The surface that the binder covers on its target, a DUF1269 domain-containing protein from Microthrix, is a face of beta strands flanked by helices and loops. The binder is an 84-residue miniprotein with three helices. All structures and binding effects described here are computer predictions, not measurements.

Target sequence: MGYGPIEIIVVVFEGYQFTGEILPELKRLVDTGTITIIDGVFVRKDADGSITSQELDELTDDQNARALIDVLERVDALVSDEDIAELANEMEPGTAAALLAFEHTWAKPFQAAIVASGGKLRANVRVPGSVADEVFAAITELDS

Starting binder: SWEEIIKTFENALDPLESIIENIEDPRMREYLLDELRDIEEQFRRIADSGGGPSPDDLDDFASDMEDLLSEVIIWLFYDPRKKQ

Predicted starting complex, target first:
Amino acid sequence: MGYGPIEIIVVVFEGYQFTGEILPELKRLVDTGTITIIDGVFVRKDADGSITSQELDELTDDQNARALIDVLERVDALVSDEDIAELANEMEPGTAAALLAFEHTWAKPFQAAIVASGGKLRANVRVPGSVADEVFAAITELDS
Amino acid sequence: SWEEIIKTFENALDPLESIIENIEDPRMREYLLDELRDIEEQFRRIADSGGGPSPDDLDDFASDMEDLLSEVIIWLFYDPRKKQ
């Protein structure tokens, strides 16, 4: 009885072309129980190399972001300030990135069925390479 | 339960298909629709198995579905409509 598989994706944009129009579609996935959003971070690297980041719950002026805040669950251990700094270091100036951490909530009944049929669950975490070692170490210690 | 698995998959299909059909790039739309159809056929085979699905069959399906869902979410960020 634990979490479903957790995934972290990183999407990099040329320029600053994130408009937030995807948030209603993400909300549809949350409302249907398909995913659970754990955290979301938008990172911007200006042309002079300065870094700005915003958590999803800090975008209160965006109507779509506010709609998602009501359903968010958080796991602070997955995305740290150090992870954001490592991502920013790899970004080209004049670009932006979105980092989204979510659970594959739809998969939980499948995990239960796998165990019931005599199978074994595996840790299934998908993370950026710069974060993977820390997460895999924590997950490996939890495995029996 | 098997009924819970079926309901969960059916609940995920509607938003996924809707999102994919709204993708402007016809090559990516067709690619993701083909992946979705393959997932649906794979689930149908699992649902029709006379002795019940094996844990390997369930694991393979879950992995493929995770991949599809991840790809769909990534393409929500890259949809050409967002470039304006």
């Amino acid at each position: 009885m634990g979490y479903g598989p957790i995934e972290i994706i990183v999407v990099v944009f040329e320029g600053y072309q994130f408009t937030g129009e995807i948030l209603p579609e993400l909300k549809r996935l949350v409302d249907t129980g398909t995913i659970t959003i754990i955290d979301g971070v938008f990172v911007r690297k200006d042309a002079d190399g300065s870094i700005t980041s915003q958590e999803l719950d800090e975008l209160t002026d965006d109507q779509n972001a506010r709609a998602l805040i009501d359903v968010l669950e958080r796991v602070d251990a997955l995305v740290s300030d150090e992870d954001i700094a490592e991502l920013a270091n790899e970004m080209e100036p004049g670009t932006a990135a979105a980092l989204l951490a979510f659970e594959h909530t739809w998969a939980k009944p499948f995990q239960a069925a796998i165990v019931a049929s005599g199978g074994k669950l595996r840790a299934n975490v998908r993370v950026p390479g710069s974060v993977a070692d820390e997460v895999f170490a924590a997950i490996t210690e939890l495995d029996s | 339960s098997w009924e819970e698995i079926i309901k969960t998959f059916e609940n995920a299909l509607d938003p996924l298909e809707s999102i994919i059909e709204n993708i402007e790039d016809p090559r990516m739309r067709e690619y993701l629709l083909d992946e979705l159809r393959d997932i649906e056929e794979q689930f149908r085979r699992i649902a029709d198995s006379g002795g019940g699905p094996s844990p390997d069959d369930l694991d393979d399906f879950a992995s493929d579905m995770e991949d599809l869902l991840s790809e769909v979410i990534i393409w929500l960020f890259y949809d050409p409509r967002k470039k304006q």

Every change is made in the binder, and each trial is compared with the running best, initially the starting design.

## Trial 1

Problem: What does Met65→Leu/Glu66→Asp, in helix 3, do to the complex?

Solution: It is predicted to destabilize it greatly. Leu65 still meets target Trp106, as methionine did. Glu66 lay against target Pro5, His104 and Trp106 and hydrogen-bonded to Asn124, whereas Asp66 holds only His104, now with a hydrogen bond. Aspartate's shorter reach may be part of the cost.

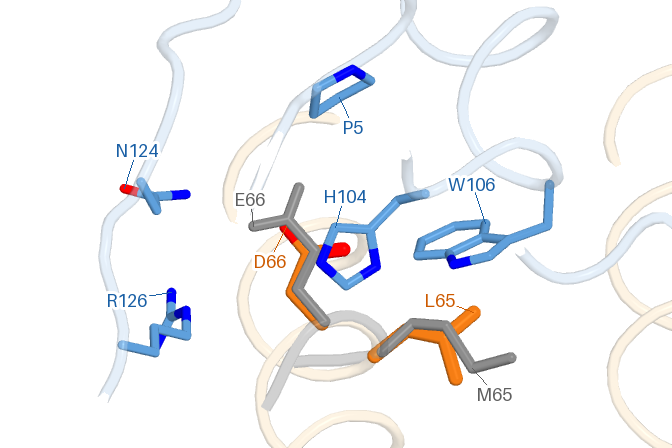
Glu66→Asp and Met65→Leu near target Pro5, His104, Trp106 and Asn124, with old side chains gray, new ones orange and target residues blue. Throughout, dashed lines are the polar contacts of just the one model drawn; the description keeps to bonds found in a majority of the models.

## Trial 2

Problem: How does Asp59→Glu/Glu66→Asp fare, with both charges preserved?

Solution: Computed binding goes down. Glu59 trades the salt bridge to target Arg122 for a hydrogen bond to the backbone of target Lys120, and Asp66 again keeps only His104. Side-chain length apparently matters even when charge is unchanged.

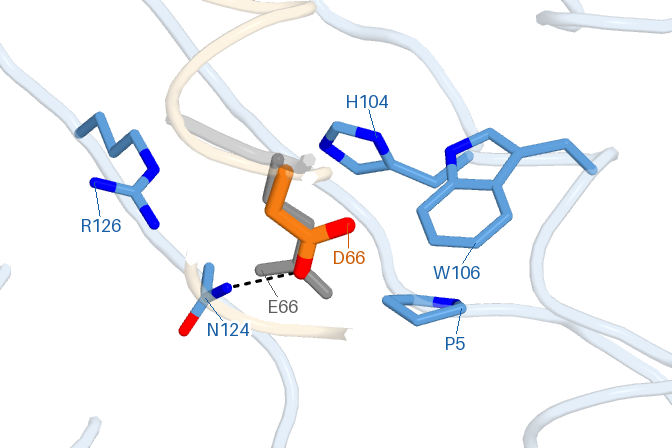
Glu66→Asp beside target Pro5, His104, Trp106 and Asn124.

## Trial 3

Problem: What follows from Ile19→Lys/Ile73→Gln, in helices 1 and 3?

Solution: The pair is expected to reduce affinity sharply, and no reliable binding arrangement emerges. Ile19 rested on target Glu25 and Leu29, and Ile73 on target Ile9, Leu29 and Phe102. Polar groups would plausibly shed water here without finding replacement partners.

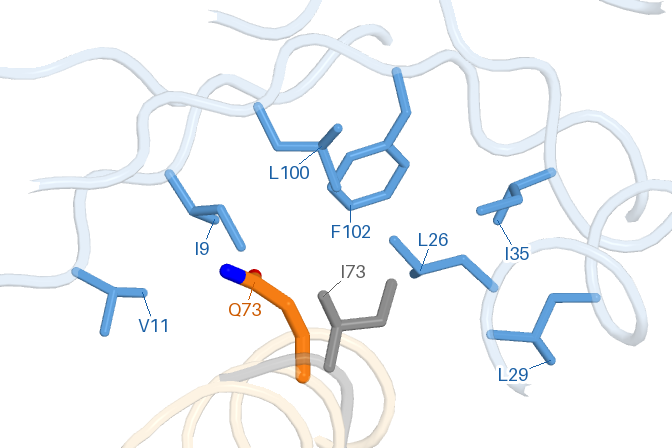
Ile73→Gln, laid onto the earlier design's pose, near target Ile9, Leu29 and Phe102.

## Trial 4

Problem: What is the effect of Glu66→Gln/Ile73→Ala/Phe77→Asn, all in helix 3?

Solution: It is predicted to be highly deleterious, leaving the binder's placement uncertain. Phe77 covered target Val11, Phe18, Ile22 and Ala98. Shrinking both it and Ile73 probably leaves hydrophobic surface unfilled, while Gln66 removes a charge near target His104.

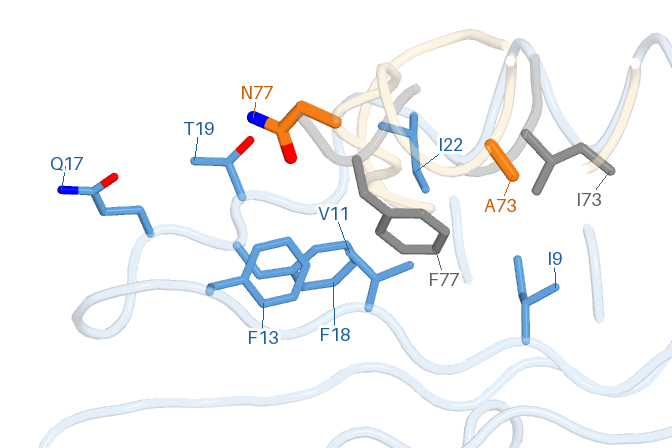
Phe77→Asn and Ile73→Ala, overlaid on the earlier pose, near target Ile9, Val11, Phe18 and Ile22.

## Trial 5

Problem: Where does Phe61→Leu/Leu69→Lys/Phe77→Leu, also in helix 3, lead?

Solution: Computed binding goes down steeply, with no trustworthy pose. Phe61 touched target Phe110, and Leu69 sat among target Leu29, Thr34, Ile35 and His104. Burying a lysine could be costly, as could shrinking both aromatic residues, but these effects cannot be separated.

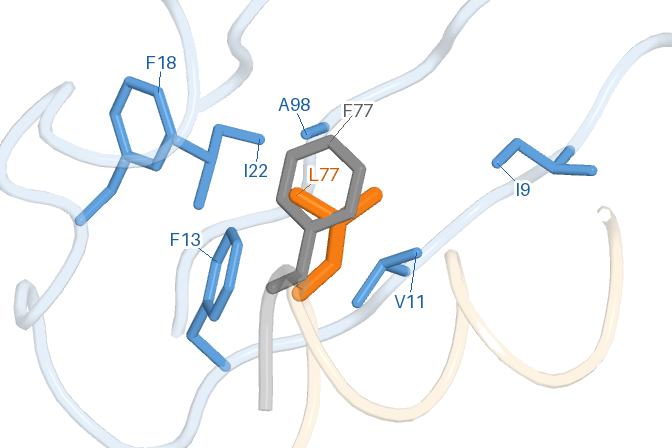
Phe77→Leu, placed on the earlier pose, among target Val11, Phe18, Ile22 and Ala98.

## Trial 6

Problem: What comes of Ser54→Tyr/Pro55→His/Leu76→Tyr, in helix 3 and the preceding loop?

Solution: The combination is expected to hurt. Ser54 only grazed target Ser117, and Tyr54 finds no lasting partner. His55 keeps proline's contact with target Gly119 but loses Ser117. Tyr76 meets target Ile22 and Glu25 just as leucine did, so its added bulk brings no new partners.

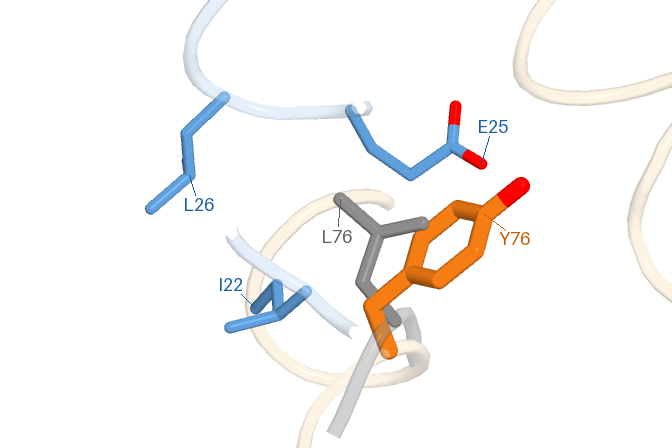
Leu76→Tyr beside target Ile22, Glu25 and Leu26.

## Trial 7

Problem: How does the complex respond to Pro55→Glu/Leu58→Phe/Met65→Trp, in helix 3?

Solution: A large destabilization is predicted. Glu55 lets go of the target. Leu58 spanned target Phe110, Ala113 and Ile114, but Phe58 meets only Phe110, while Trp65 stays on target Trp106. Binder Phe43 and Phe61 lose Phe110 as binder Trp2 gains it, suggesting that the larger rings disturb the local fit.

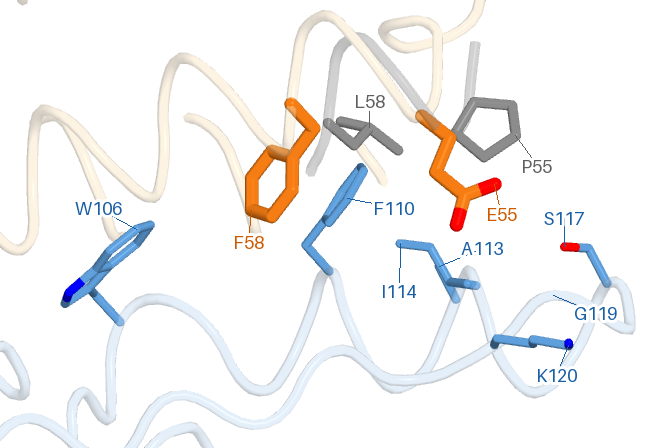
Leu58→Phe and Pro55→Glu near target Phe110, Ala113, Ile114 and Ser117.

## Trial 8

Problem: What happens with Asn11→Arg/Asp59→Tyr/Pro80→Ala, in helices 1 and 3?

Solution: The set is expected to enhance affinity and becomes the running best. Arg11 lies against target Thr32, which asparagine only brushed. Tyr59 replaces the salt bridge to target Arg122 with packing and a hydrogen bond, a pairing suited to its ring and hydroxyl. Ala80 reaches target Glu21 and Ile22, where proline had no stable contact, and binder Arg81 gains target Phe13. Any of the three changes could contribute.

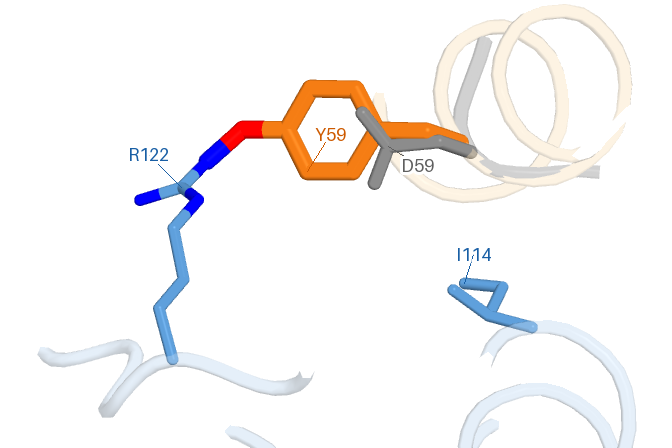
Asp59→Tyr beside target Ile114 and Arg122.

## Trial 9

Problem: Which way does Arg11→Ser/Leu58→Gln/Ser63→Asn, in helices 1 and 3, move predicted binding?

Solution: Computed binding goes down. Ser11 gives up target Thr32, and Asn63 loses serine's faint contact with target Arg126. Gln58 touches target Ile114 and hydrogen-bonds to its backbone, but abandons Phe110 and Ala113. That bond seems a poor substitute for leucine's nonpolar coverage.

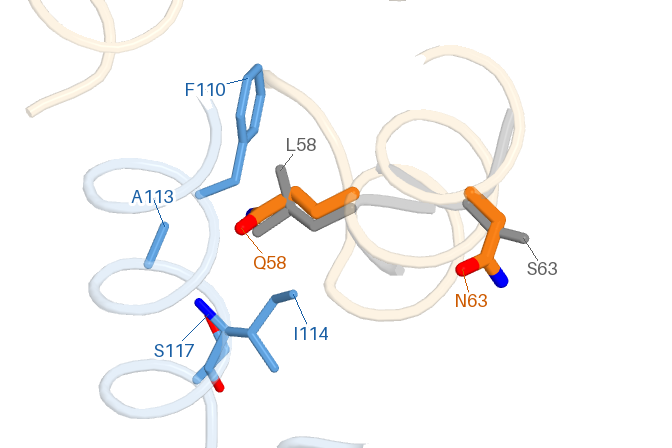
Leu58→Gln and Ser63→Asn, with target Phe110, Ala113 and Ile114.

## Trial 10

Problem: What is the outcome of Leu16→Phe/Pro55→Ala, in helices 1 and 3?

Solution: The pair is predicted to be deleterious. Leu16 skimmed target Leu29. Phe16 instead meets target Thr34, while binder Ala12 and Arg11 lose Thr34 and Thr32 respectively, perhaps displaced by the ring. Ala55 makes only glancing contacts where proline rested on target Ser117.

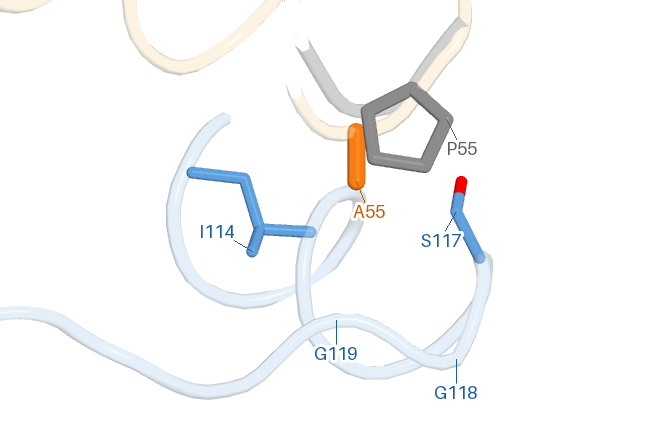
Pro55→Ala near target Ile114, Ser117 and Gly119.

## Trial 11

Problem: How does Ser18→Arg/Ser63→Ala/Ile73→Leu, in helices 1 and 3, compare?

Solution: It is expected to reduce affinity. Ser18 hydrogen-bonded to target Arg28, whereas Arg18 brings a like charge against it. Ala63 has no steady partner. Leu73 retains target Phe102 but loses Ile9, Leu29 and Ile35, suggesting that this site is sensitive to branching as well as hydrophobicity.

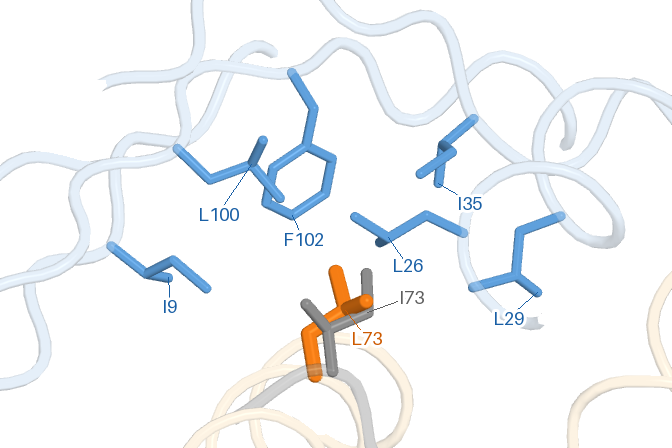
Ile73→Leu among target Ile9, Leu29, Ile35 and Phe102.

## Trial 12

Problem: What results from Ile19→His/Tyr59→Trp/Leu69→Asp, in helices 1 and 3?

Solution: These changes are expected to hurt badly. His19 keeps target Leu29 and adds Arg28. Trp59 lies on target Ile114, Leu121 and Arg122 but lacks tyrosine's hydrogen bond. Asp69 hydrogen-bonds to target His104 and Trp106 while losing Leu29, Thr34 and Ile35. The new bonds may not repay the burial of a charge.

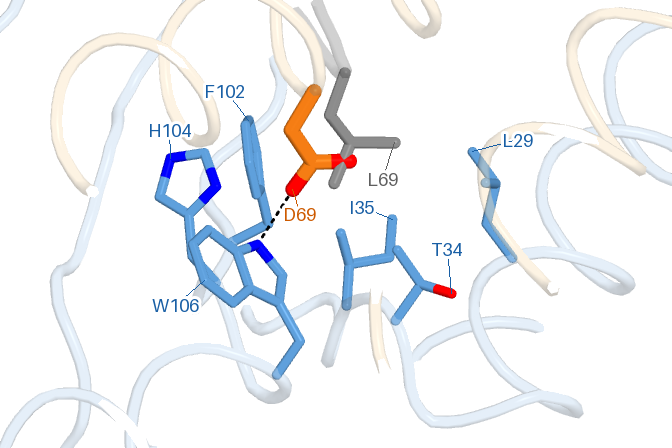
Leu69→Asp near target Leu29, Ile35, His104 and Trp106.

## Trial 13

Problem: What does Ala62→Met/Ser63→Glu, in helix 3, do?

Solution: It is predicted to be about neutral and is not carried forward. Met62 settles on target Trp106 and Phe110, where alanine scarcely reached Trp106. Glu63, like serine, only skirts target Arg126. Binder Asp56 also gains a salt bridge to target Arg122. The contacts do not explain why these additions bring no benefit.

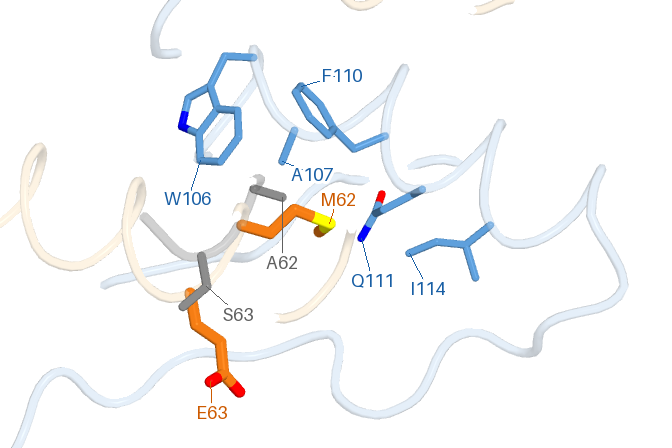
Ala62→Met and Ser63→Glu, with target Trp106, Phe110 and Ile114.

## Trial 14

Problem: How does Ala12→Leu/Leu16→Tyr/Leu69→Ile, in helices 1 and 3, affect the complex?

Solution: It is predicted to destabilize it. Leu12 still touches target Thr34 but loses the backbone hydrogen bond. Tyr16 packs against target Leu29, Thr32 and Thr34, hydrogen-bonding to the last. Ile69 keeps target His104 and gains Trp106 but leaves Leu29, Thr34 and Ile35. Binder Ile5 and Thr8 also lose target Pro109, so the added bulk may shift helix 1.

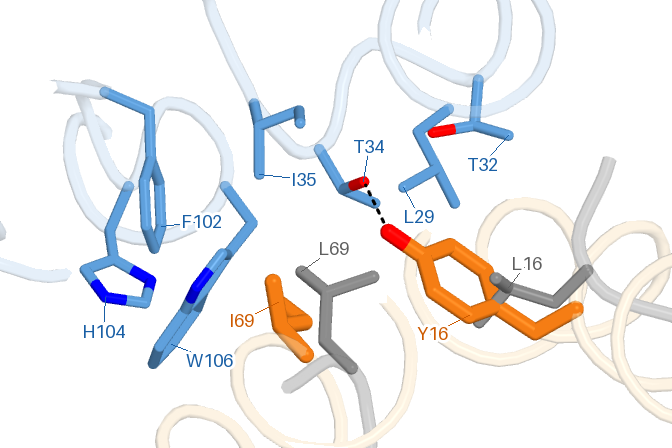
Leu69→Ile and Leu16→Tyr near target Leu29, Thr34, His104 and Trp106.

## Trial 15

Problem: What follows from Arg11→Ile/Leu58→Lys, in helices 1 and 3?

Solution: Computed binding goes down drastically, and the binder cannot be placed with confidence. Ile11 replaces the arginine that lay on target Thr32. Lys58 puts a charge where leucine covered target Phe110, Ala113 and Ile114, a likely mismatch with that nonpolar patch.

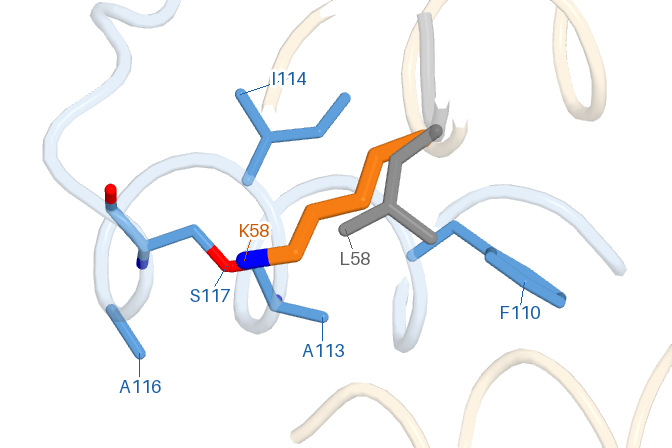
Leu58→Lys, superimposed on the earlier pose, near target Phe110, Ala113 and Ile114.

## Trial 16

Problem: What is the effect of Pro55→Leu/Arg81→Ala, at opposite ends of helix 3?

Solution: The pair is predicted to be beneficial and becomes the running best. Leu55 extends proline's contact with target Ser117 to Ile114 and Gly119, plausibly offering nonpolar reach that histidine, glutamate and alanine lacked. Ala81 loses a hydrogen bond to the backbone of target Glu14 but keeps Phe13 and adds Tyr16. Binder Tyr59 gains a hydrogen bond to the backbone of target Lys120. Neither change can be credited alone.

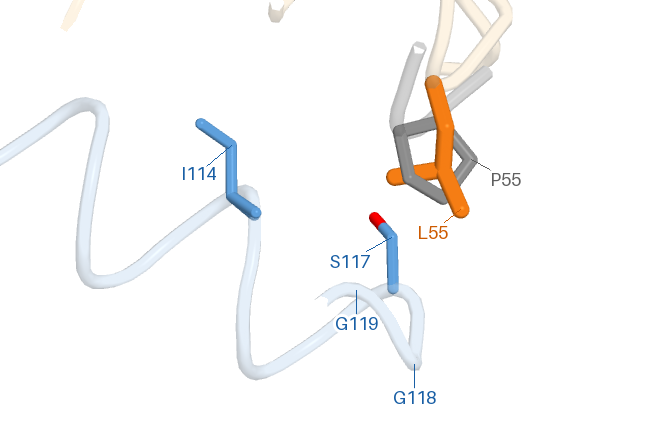
Pro55→Leu beside target Ile114, Ser117 and Gly119.

## Trial 17

Problem: How does Phe61→Tyr/Asp67→Leu, in helix 3, fare?

Solution: It is expected to reduce affinity. Phe61 packed against target Phe110, but Tyr61 only grazes it and Trp106, perhaps because the hydroxyl fits poorly. Leu67 cannot form aspartate's salt bridge to target Arg126 and finds no other lasting contact.

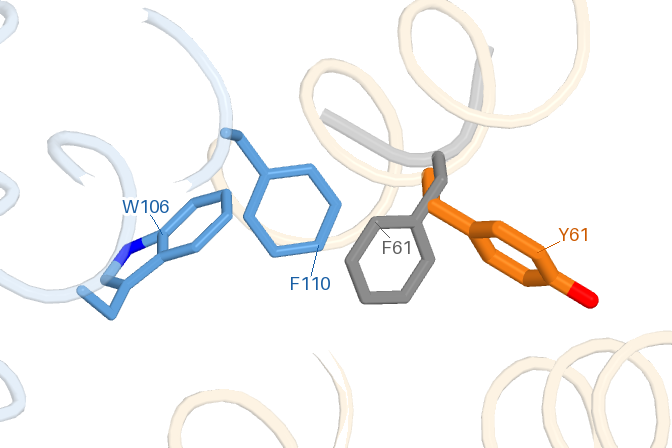
Phe61→Tyr near target Trp106 and Phe110.

## Trial 18

Problem: What comes of Leu16→Tyr/Tyr59→Phe/Leu69→Arg, in helices 1 and 3?

Solution: The set is predicted to be severely deleterious and yields no dependable pose. Tyr16 adds bulk near target Leu29, and Phe59 removes the hydroxyl beside target Arg122. Arg69 brings a long, charged side chain to where leucine met target Thr34, His104 and Trp106. That may be the main cost, since every trial placing a charge at 69 fares very poorly.

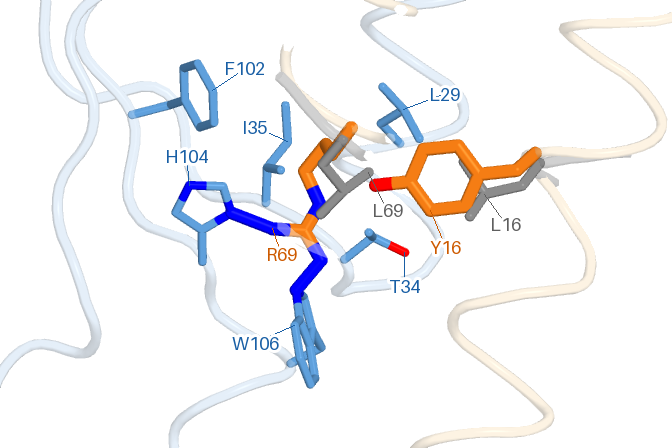
Leu69→Arg and Leu16→Tyr, laid onto the earlier pose, near target Leu29, Thr34, His104 and Trp106.

## What the target wants

The best design overall comes from trial 16 and carries Asn11→Arg/Pro55→Leu/Asp59→Tyr/Pro80→Ala/Arg81→Ala. It is predicted to bind better than the start, with a confidently modelled interface.

Final binder: SWEEIIKTFERALDPLESIIENIEDPRMREYLLDELRDIEEQFRRIADSGGGPSLDDLYDFASDMEDLLSEVIIWLFYDAAKKQ

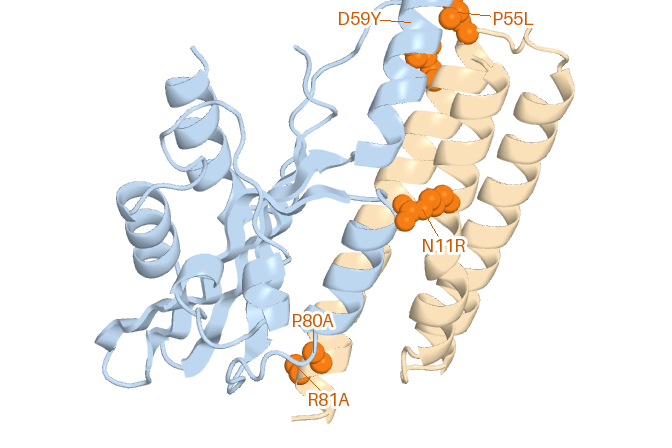
The whole final complex, with the target pale blue, the binder pale orange and side chains that differ from the start as orange spheres.

Every trial combines changes, so preferences at single positions are inferences. The predictions favor a closely fitted hydrophobic stripe along binder helix 3. Leu55, Leu58 and Phe61 cover the region around target Phe110 and Ile114. Met65 and Leu69 meet target Trp106. Ile73 and Phe77 reach the target's strands, at Ile9 and Phe102 and at Val11 and Phe13 respectively. Helix 1 adds nonpolar Ile19 against target Leu29.

Around this stripe, the predictions favor binder Tyr59 beside target Arg122, the long Glu66 by target His104, acidic Asp67 opposite target Arg126, Arg11 on target Thr32 and Ser18 by target Arg28. Small alanines suit binder positions 12, 80 and 81.

They disfavor polar or charged side chains at binder positions 19, 58, 69, 73 and 77, aromatic bulk at 16, and a positive charge facing target Arg28. Even swaps between leucine and isoleucine at 69 and 73 lose contacts, so the predictions favor matching shape as well as chemistry.